Our target was a bacterial protein containing DUF497.

Target sequence: MLFLYHLDVEFEFDPQKNETNKEKHSIDFETVKKLWAGFSVEFAVEHPIENRFAIIGKIEGKFYTAIYTLREERIRIISCRRSRTKEIKLYEKNFQKTKNT

Starting nanobody, numbered sequentially along the chain: QVQLQQSGGGLVQAGGSLRLSCAASGRLSPNGYVGWFRQAPGKEREFVGGIRLVFGGTTYADSVRGRFTISRDDAKATVYLQMNSLKPEDTAVYYCATGNFGIVDLGEGDADIWGQGTQVTVSS

Computed backbone of the complex, before any changes:
């Protein structure tokens, strides 16, 4: 099968982690899906067991950084918090490349 | 490994339209992203726009917003760049690009796989 044709990428997450994240960081993982809907910056995150990724973006004017992994054909959201200053700077550096000179 | 084959392009008068195609020969990761970039002679390569496989979310450079549209045909494994209201300053070689594992950093050139490039020339 040699196509682009996963028409709908599916998400998953641990419901207990979702509740804990909502309590600690005031955002649930359903809302975190919005990070994939617009401009975002991603990079690989070192982890001893699996390939993990960070995604940095804006949701309702606020910067969030989520950690996720791939499980088969699904995106598994692991955690999400407000972005740190260096993550915001990385986002802004890359966002500048959407600007004209 | 995914390969990207570009098609379309050519010479068009200002105000005209062109559609570029970027056909993938393999499977992109679920978190995949296909970006469009362009490079005019003597200038640095610049971001034009891109599309995520997740939700089909699009992003555009300000210089093309409202004139260019990115879409996809998943059955054909192809991403399109529809360019309308073309201007002489749009003249460039256009590239599509993606990452091997779907990790995309629009600004850092994290894309590992690039199409061969397609010349677009807009005459006044």
């Amino acid at each position: 099968m040699l196509f682009l044709y996963h028409l709908d990428v599916e998400f998953e997450f641990d419901p207990q982690k979702n509740e804990t994240n909502k309590e600690k960081h005031s955002i649930d993982f359903e809302t975190v899906k919005k990070l994939w809907a617009g401009f975002s910056v991603e990079f690989a995150v070192e982890h001893p067991i699996e390939n993990r990724f960070a995604i940095i973006g804006k949701i309702e004017g606020k910067f969030y950084t989520a950690i996720y992994t791939l499980r088969e054909e699904r995106i598994r959201i692991i955690s999400c918090r407000r972005s740190r200053t260096k993550e915001i700077k990385l986002y802004e550096k890359n966002f500048q490349k959407t600007k004209n000179t | 490994q995914v390969q990207l084959q570009q098609s379309g392009g050519g010479l068009v008068q200002a105000g005209g339209s062109l559609r570029l195609s970027c056909a993938a020969s393999g499977r992109l990761s679920p978190n995949g992203y296909v970006g469009w970039f362009r490079q005019a002679p003597g200038k640095e390569r610049e971001f034009v726009g891109g599309i995520r496989l997740v939700f089909g979310g699009t992003t555009y450079a300000d210089s093309v917003r409202g004139r260019f549209t990115i879409s996809r045909d998943d059955a054909k494994a192809t991403v399109y760049l529809q360019m309308n209201s073309l201007k002489p300053e749009d003249t460039a070689v256009y590239y599509c690009a993606t990452g091997n594992f779907g990790i995309v950093d629009l600004g850092e050139g994290d894309a590992d796989i690039w199409g061969q490039g397609t010349q677009v020339t807009v005459s006044s």

Nothing here was tested at the bench: every structure and every effect on binding came from a model.

## R52->M/G107->F

We began with R52->M/G107->F. The binder's R52, in CDR2, lay against target W36, hydrogen-bonded to S40 and formed a salt bridge with E42. Its G107, in CDR3, grazed target K97. The predicted effect on binding was strongly unfavorable, and no reliable pose emerged. Methionine cannot replace arginine's charge pairing, though the added phenylalanine may also have interfered.

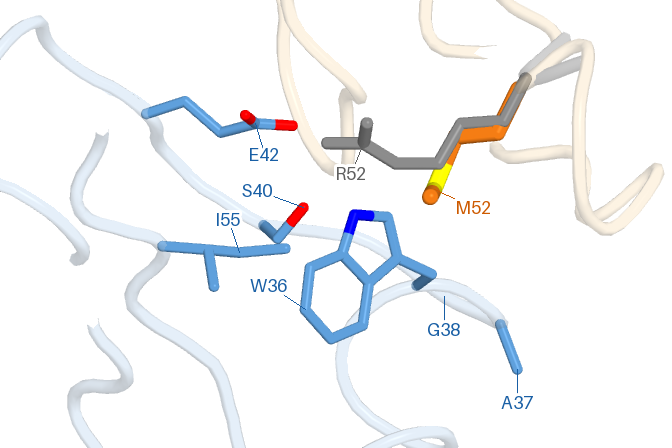
R52->M overlaid on the earlier pose near target W36, S40 and E42, with the old side chain gray, the new one orange and target residues blue. Here and below, any dashes link polar atoms that lie close in one sampled model; the discussion ignores those that don't recur across predictions.

## V54->I/G99->S

Next came V54->I/G99->S. The binder's V54, in CDR2, nestled against target V9, F11 and W36, while G99 in CDR3 had no lasting contact. In summary, predicted binding went sharply downward, with no dependable placement. The hydrophobic patch may have lacked room for isoleucine, or serine may have disturbed CDR3.

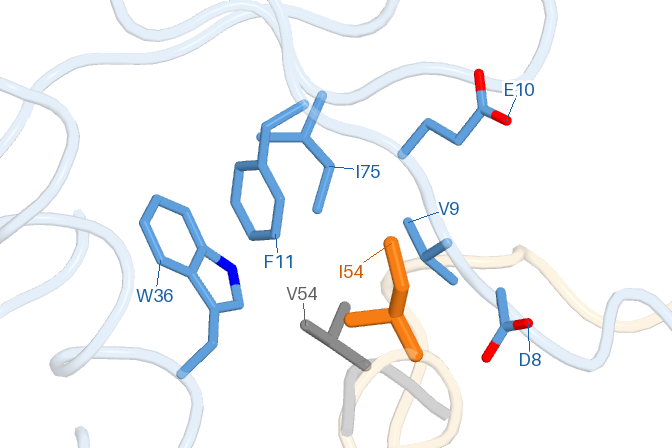
V54->I overlaid on the earlier pose near target V9, F11 and W36.

## R27->T/D110->G

In CDR1, the binder's R27 formed a salt bridge with target E73; D110 in CDR3 had no regular partner. R27->T/D110->G yielded a binder predicted to grip far less firmly than the starting design. Its pose was uncertain. Losing the charge pair or loosening CDR3 could have been responsible.

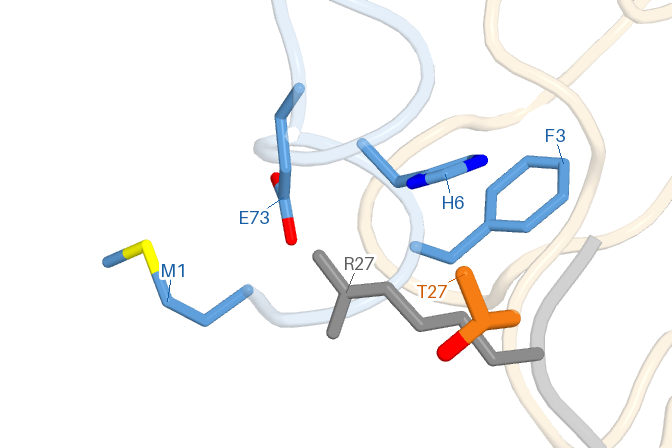
R27->T with target M1, F3, H6 and E73.

## L53->W/F55->A

In CDR2, the binder's L53 touched target L4, and F55 lay across target F11, K33, W36 and A37. When introduced together, L53->W/F55->A impaired predicted binding. The tryptophan found no stable partner, and the alanine retained only W36. Binder V54 also lost target F11 and W36, although binder S63 gained target T101. Thinner hydrophobic packing was the likely cost.

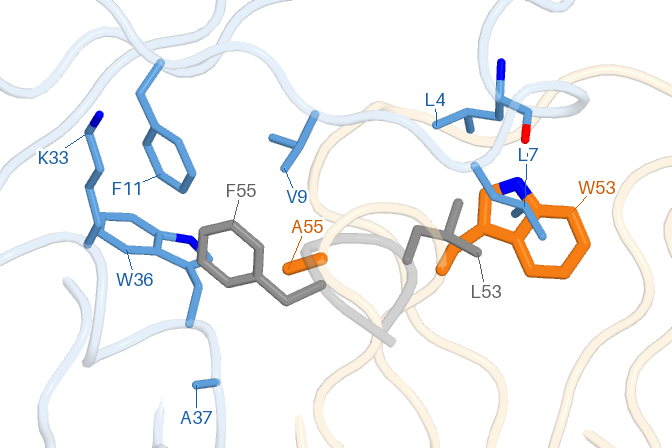
L53->W/F55->A with target L4, F11, K33, W36 and A37.

## N31->S/V54->P

The binder's N31, in CDR1, hydrogen-bonded to target Y68 and rested against Y68 and L70, while V54 covered target V9, F11 and W36. For the N31->S/V54->P variant, the interface was predicted to bind far worse and could not be modelled reliably. Serine may have been too short to reach the tyrosine, and proline may have distorted CDR2.

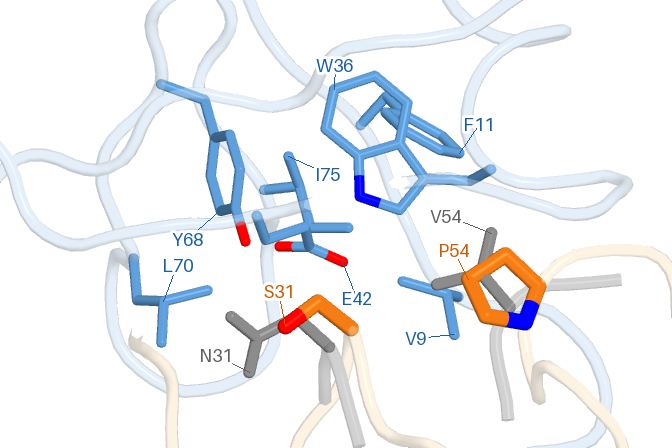
N31->S/V54->P with target V9, F11, W36, Y68 and L70.

## L28->D/L53->Q

The binder's L28 in CDR1 and L53 in CDR2 both leaned on target L4. Put simply, L28->D/L53->Q made the binder stick far less tightly in the prediction, with no convincing pose. Polar side chains probably made poor neighbors for that leucine.

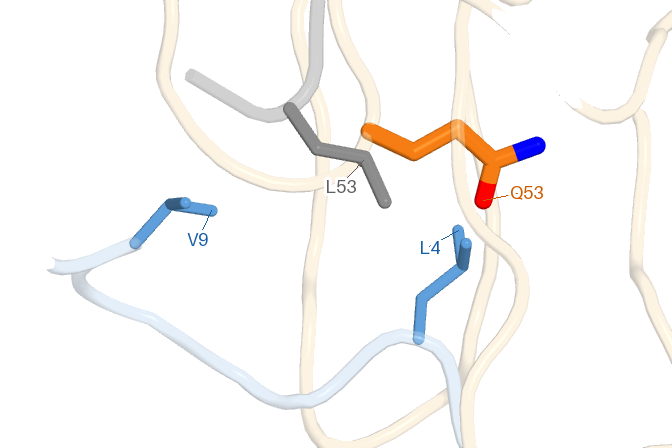
L53->Q overlaid on the earlier pose near target L4 and V9.

## T59->W

T59->W replaced a binder CDR2 threonine that sat against target F39. Its computed effect on binding was strongly unfavorable, and the model could not settle on a placement. Aromatic rings often pair well, but tryptophan was probably too bulky here.

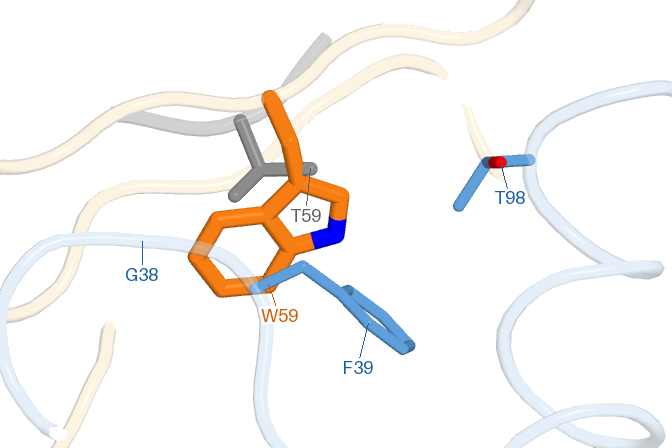
T59->W with target G38, F39 and T98.

## F55->I

F55->I changed just the binder ring that spanned target F11, K33, W36 and A37. The direction for predicted binding was steeply downward, without a trustworthy pose. Hydrophobicity alone seemed insufficient, and a flat ring probably fitted best. The earlier alanine variant had suffered less, so isoleucine's branched shape may have added a problem of its own.

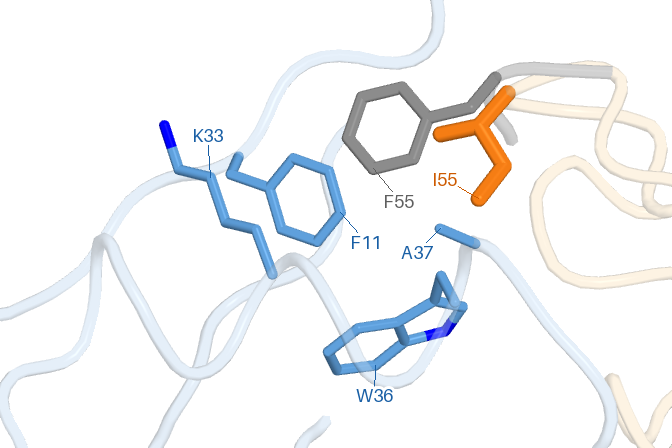
F55->I overlaid on the earlier pose near target F11, K33, W36 and A37.

## L53->F/N100->R

The binder's L53 touched target L4, while N100 in CDR3 had no persistent contact. L53->F/N100->R yielded a binder predicted to grip more firmly than the starting design, and it became the best design so far.

The phenylalanine only brushed target H6 and V9, and the arginine found no consistent partner. Elsewhere, binder P30, S63 and D105 gained target H6, T101 and N94, respectively, while binder R52 lost its packing against W36. The benefit may have been indirect, and neither substitution could be credited alone.

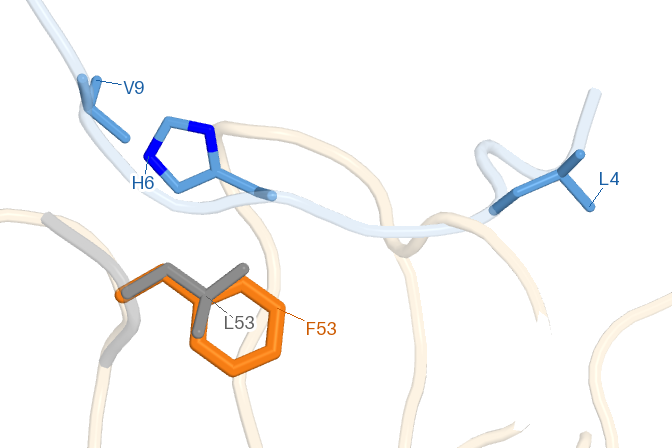
L53->F with target L4, H6 and V9.

## G57->A/D105->G

In that design, the binder's G57 in CDR2 had no regular contact. Its D105, in CDR3, formed salt bridges with target K93 and K97, made a backbone hydrogen bond to N94, and lay against N94 and K97. When introduced, G57->A/D105->G improved predicted binding, and both substitutions were carried forward.

The alanine met target A37, while the glycine merely skimmed N94 and K97. Binder L28 gained a backbone hydrogen bond to target H6, and binder P30 picked up target V9. Exposed salt bridges often contribute little, so the new packing may have outweighed their loss.

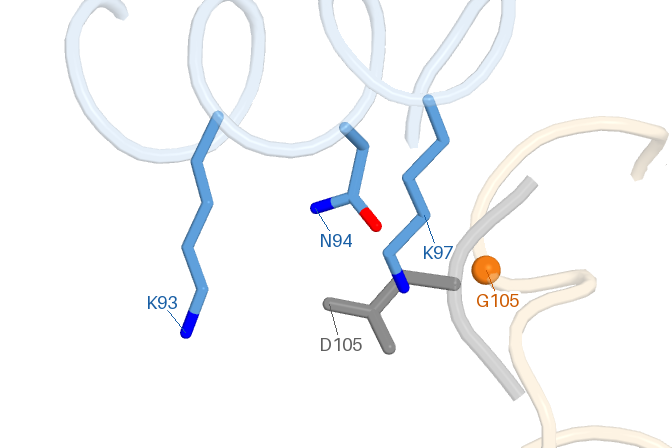
D105->G with target K93, N94 and K97.

## R52->T/V54->L

The binder's R52 now engaged target W36, S40 and E42, and V54 still sat against V9, F11 and W36. For the R52->T/V54->L variant, the modelled interface bound far worse than that of the best design so far, and no clear pose emerged. Threonine lacks arginine's reach and charge, and leucine may have crowded the valine's site.

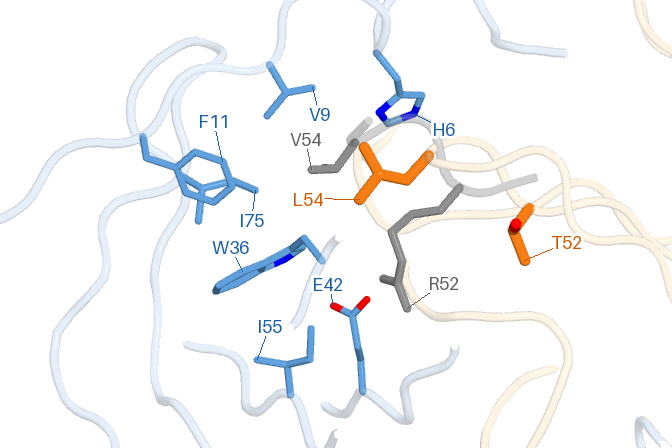
R52->T/V54->L with target V9, F11, W36 and E42.

## P30->R/R52->W

The binder's P30, in CDR1, was tucked against target H6, V9, L70 and E73, while R52 held W36, S40 and E42. Put simply, P30->R/R52->W was predicted to make the binder stick far less tightly. Its placement was unreliable. Both substitutions added bulk, and tryptophan could not form the salt bridge, so either might have caused the drop.

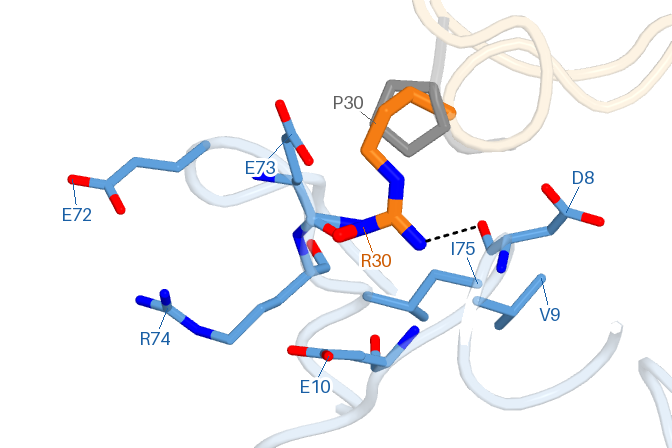
P30->R with target V9, E72, E73 and R74.

## S29->N

S29->N altered a binder CDR1 serine that only lightly touched target H6 and L70. The predicted effect on binding was strongly unfavorable. Asparagine made no lasting contact, and its neighbors suffered: binder L28 lost its hydrogen bond to target H6, P30 lost target V9, and N31 lost its packing against target Y68. The serine probably helped to shape the loop.

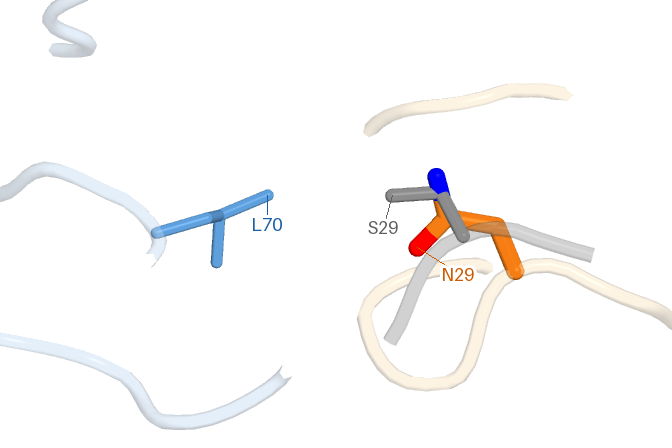
S29->N with target L70.

## F101->L

F101->L replaced a binder CDR3 ring resting on target A44 and F53. In summary, predicted binding moved in neither direction to speak of, and the phenylalanine stayed. Leucine kept target F53 and touched F43 in place of A44. Binder D74 gained target Y5, while binder L28 and R72 lost their links to target H6 and L7. Either hydrophobic side chain seemed adequate here.

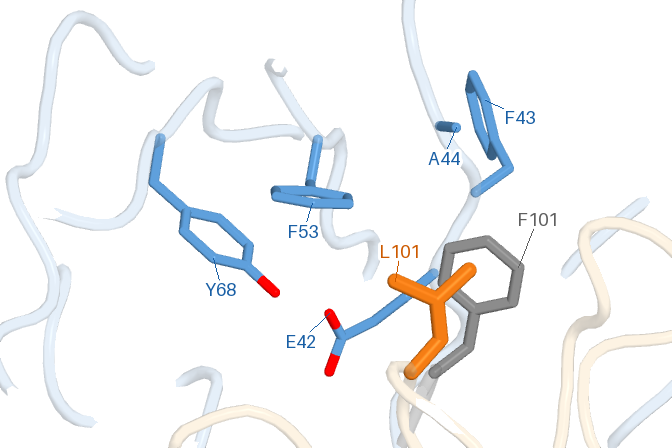
F101->L with target F43, A44 and F53.

## P30->R/D110->S

The binder's P30 lay against target H6, V9, L70 and E73, and D110 just grazed target N94. P30->R/D110->S yielded a binder expected to grip far less firmly than the best design so far, with no credible pose. This repeat with arginine suggested a need for compact, rigid proline, although D110 had now also changed in two poor variants.

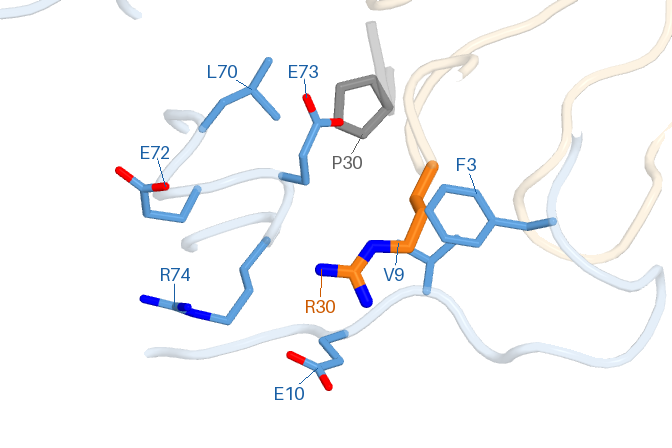
P30->R with target V9, L70, E72 and E73.

## L28->V

The binder's L28, in CDR1, made a backbone hydrogen bond to target H6. When introduced on its own, L28->V improved predicted binding, and it was kept. Valine formed a backbone-to-backbone hydrogen bond with target L2. Binder L106 gained target K97, while binder A77 lost target F3. Valine favors an extended backbone, which may have helped it pair with the target's N-terminal segment.

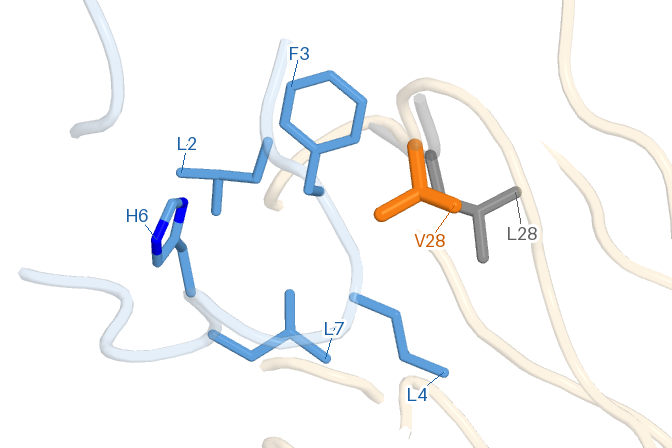
L28->V with target L2, F3, L4 and H6.

## The resulting design

That last variant was the overall best. It carried L28->V/L53->F/G57->A/N100->R/D105->G, had a confidently modelled interface, and was predicted to bind far better than the start.

Final sequence: QVQLQQSGGGLVQAGGSLRLSCAASGRVSPNGYVGWFRQAPGKEREFVGGIRFVFGATTYADSVRGRFTISRDDAKATVYLQMNSLKPEDTAVYYCATGRFGIVGLGEGDADIWGQGTQVTVSS

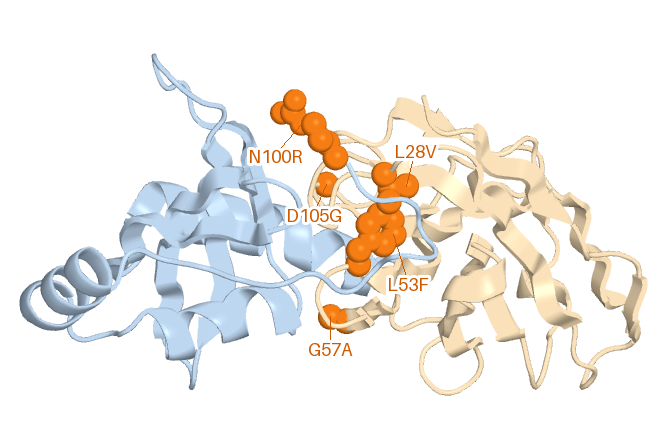
The final complex, with the target pale blue, the binder pale orange and side chains that differ from the start as orange spheres.

So what did this target want? The predictions favored close hydrophobic packing from CDR2: phenylalanine at binder position 55 across target F11, K33, W36 and A37, valine at 54 against V9, F11 and W36, and a small threonine at 59 beside F39. They also favored arginine at binder position 52, reaching target S40 and E42, although positions 52 and 54 were never changed alone.

In CDR1, the favored arrangement had valine at 28 pairing with the target's L2 backbone, serine at 29, proline at 30 against target V9 and L70, and asparagine at 31 bonding to target Y68. Binder F53 ended up against target L4 and L7, and binder A57 against target A37. In CDR3, position 101 accepted either phenylalanine or leucine beside target F53, and the salt bridges from position 105 appeared dispensable.

The clearest things to avoid, according to the predictions, were tryptophan at binder position 59, isoleucine at 55 and asparagine at 29. Paired substitutions also cautioned against removing the charge at 52, replacing the valine at 54 or proline at 30, and putting polar side chains against target L4.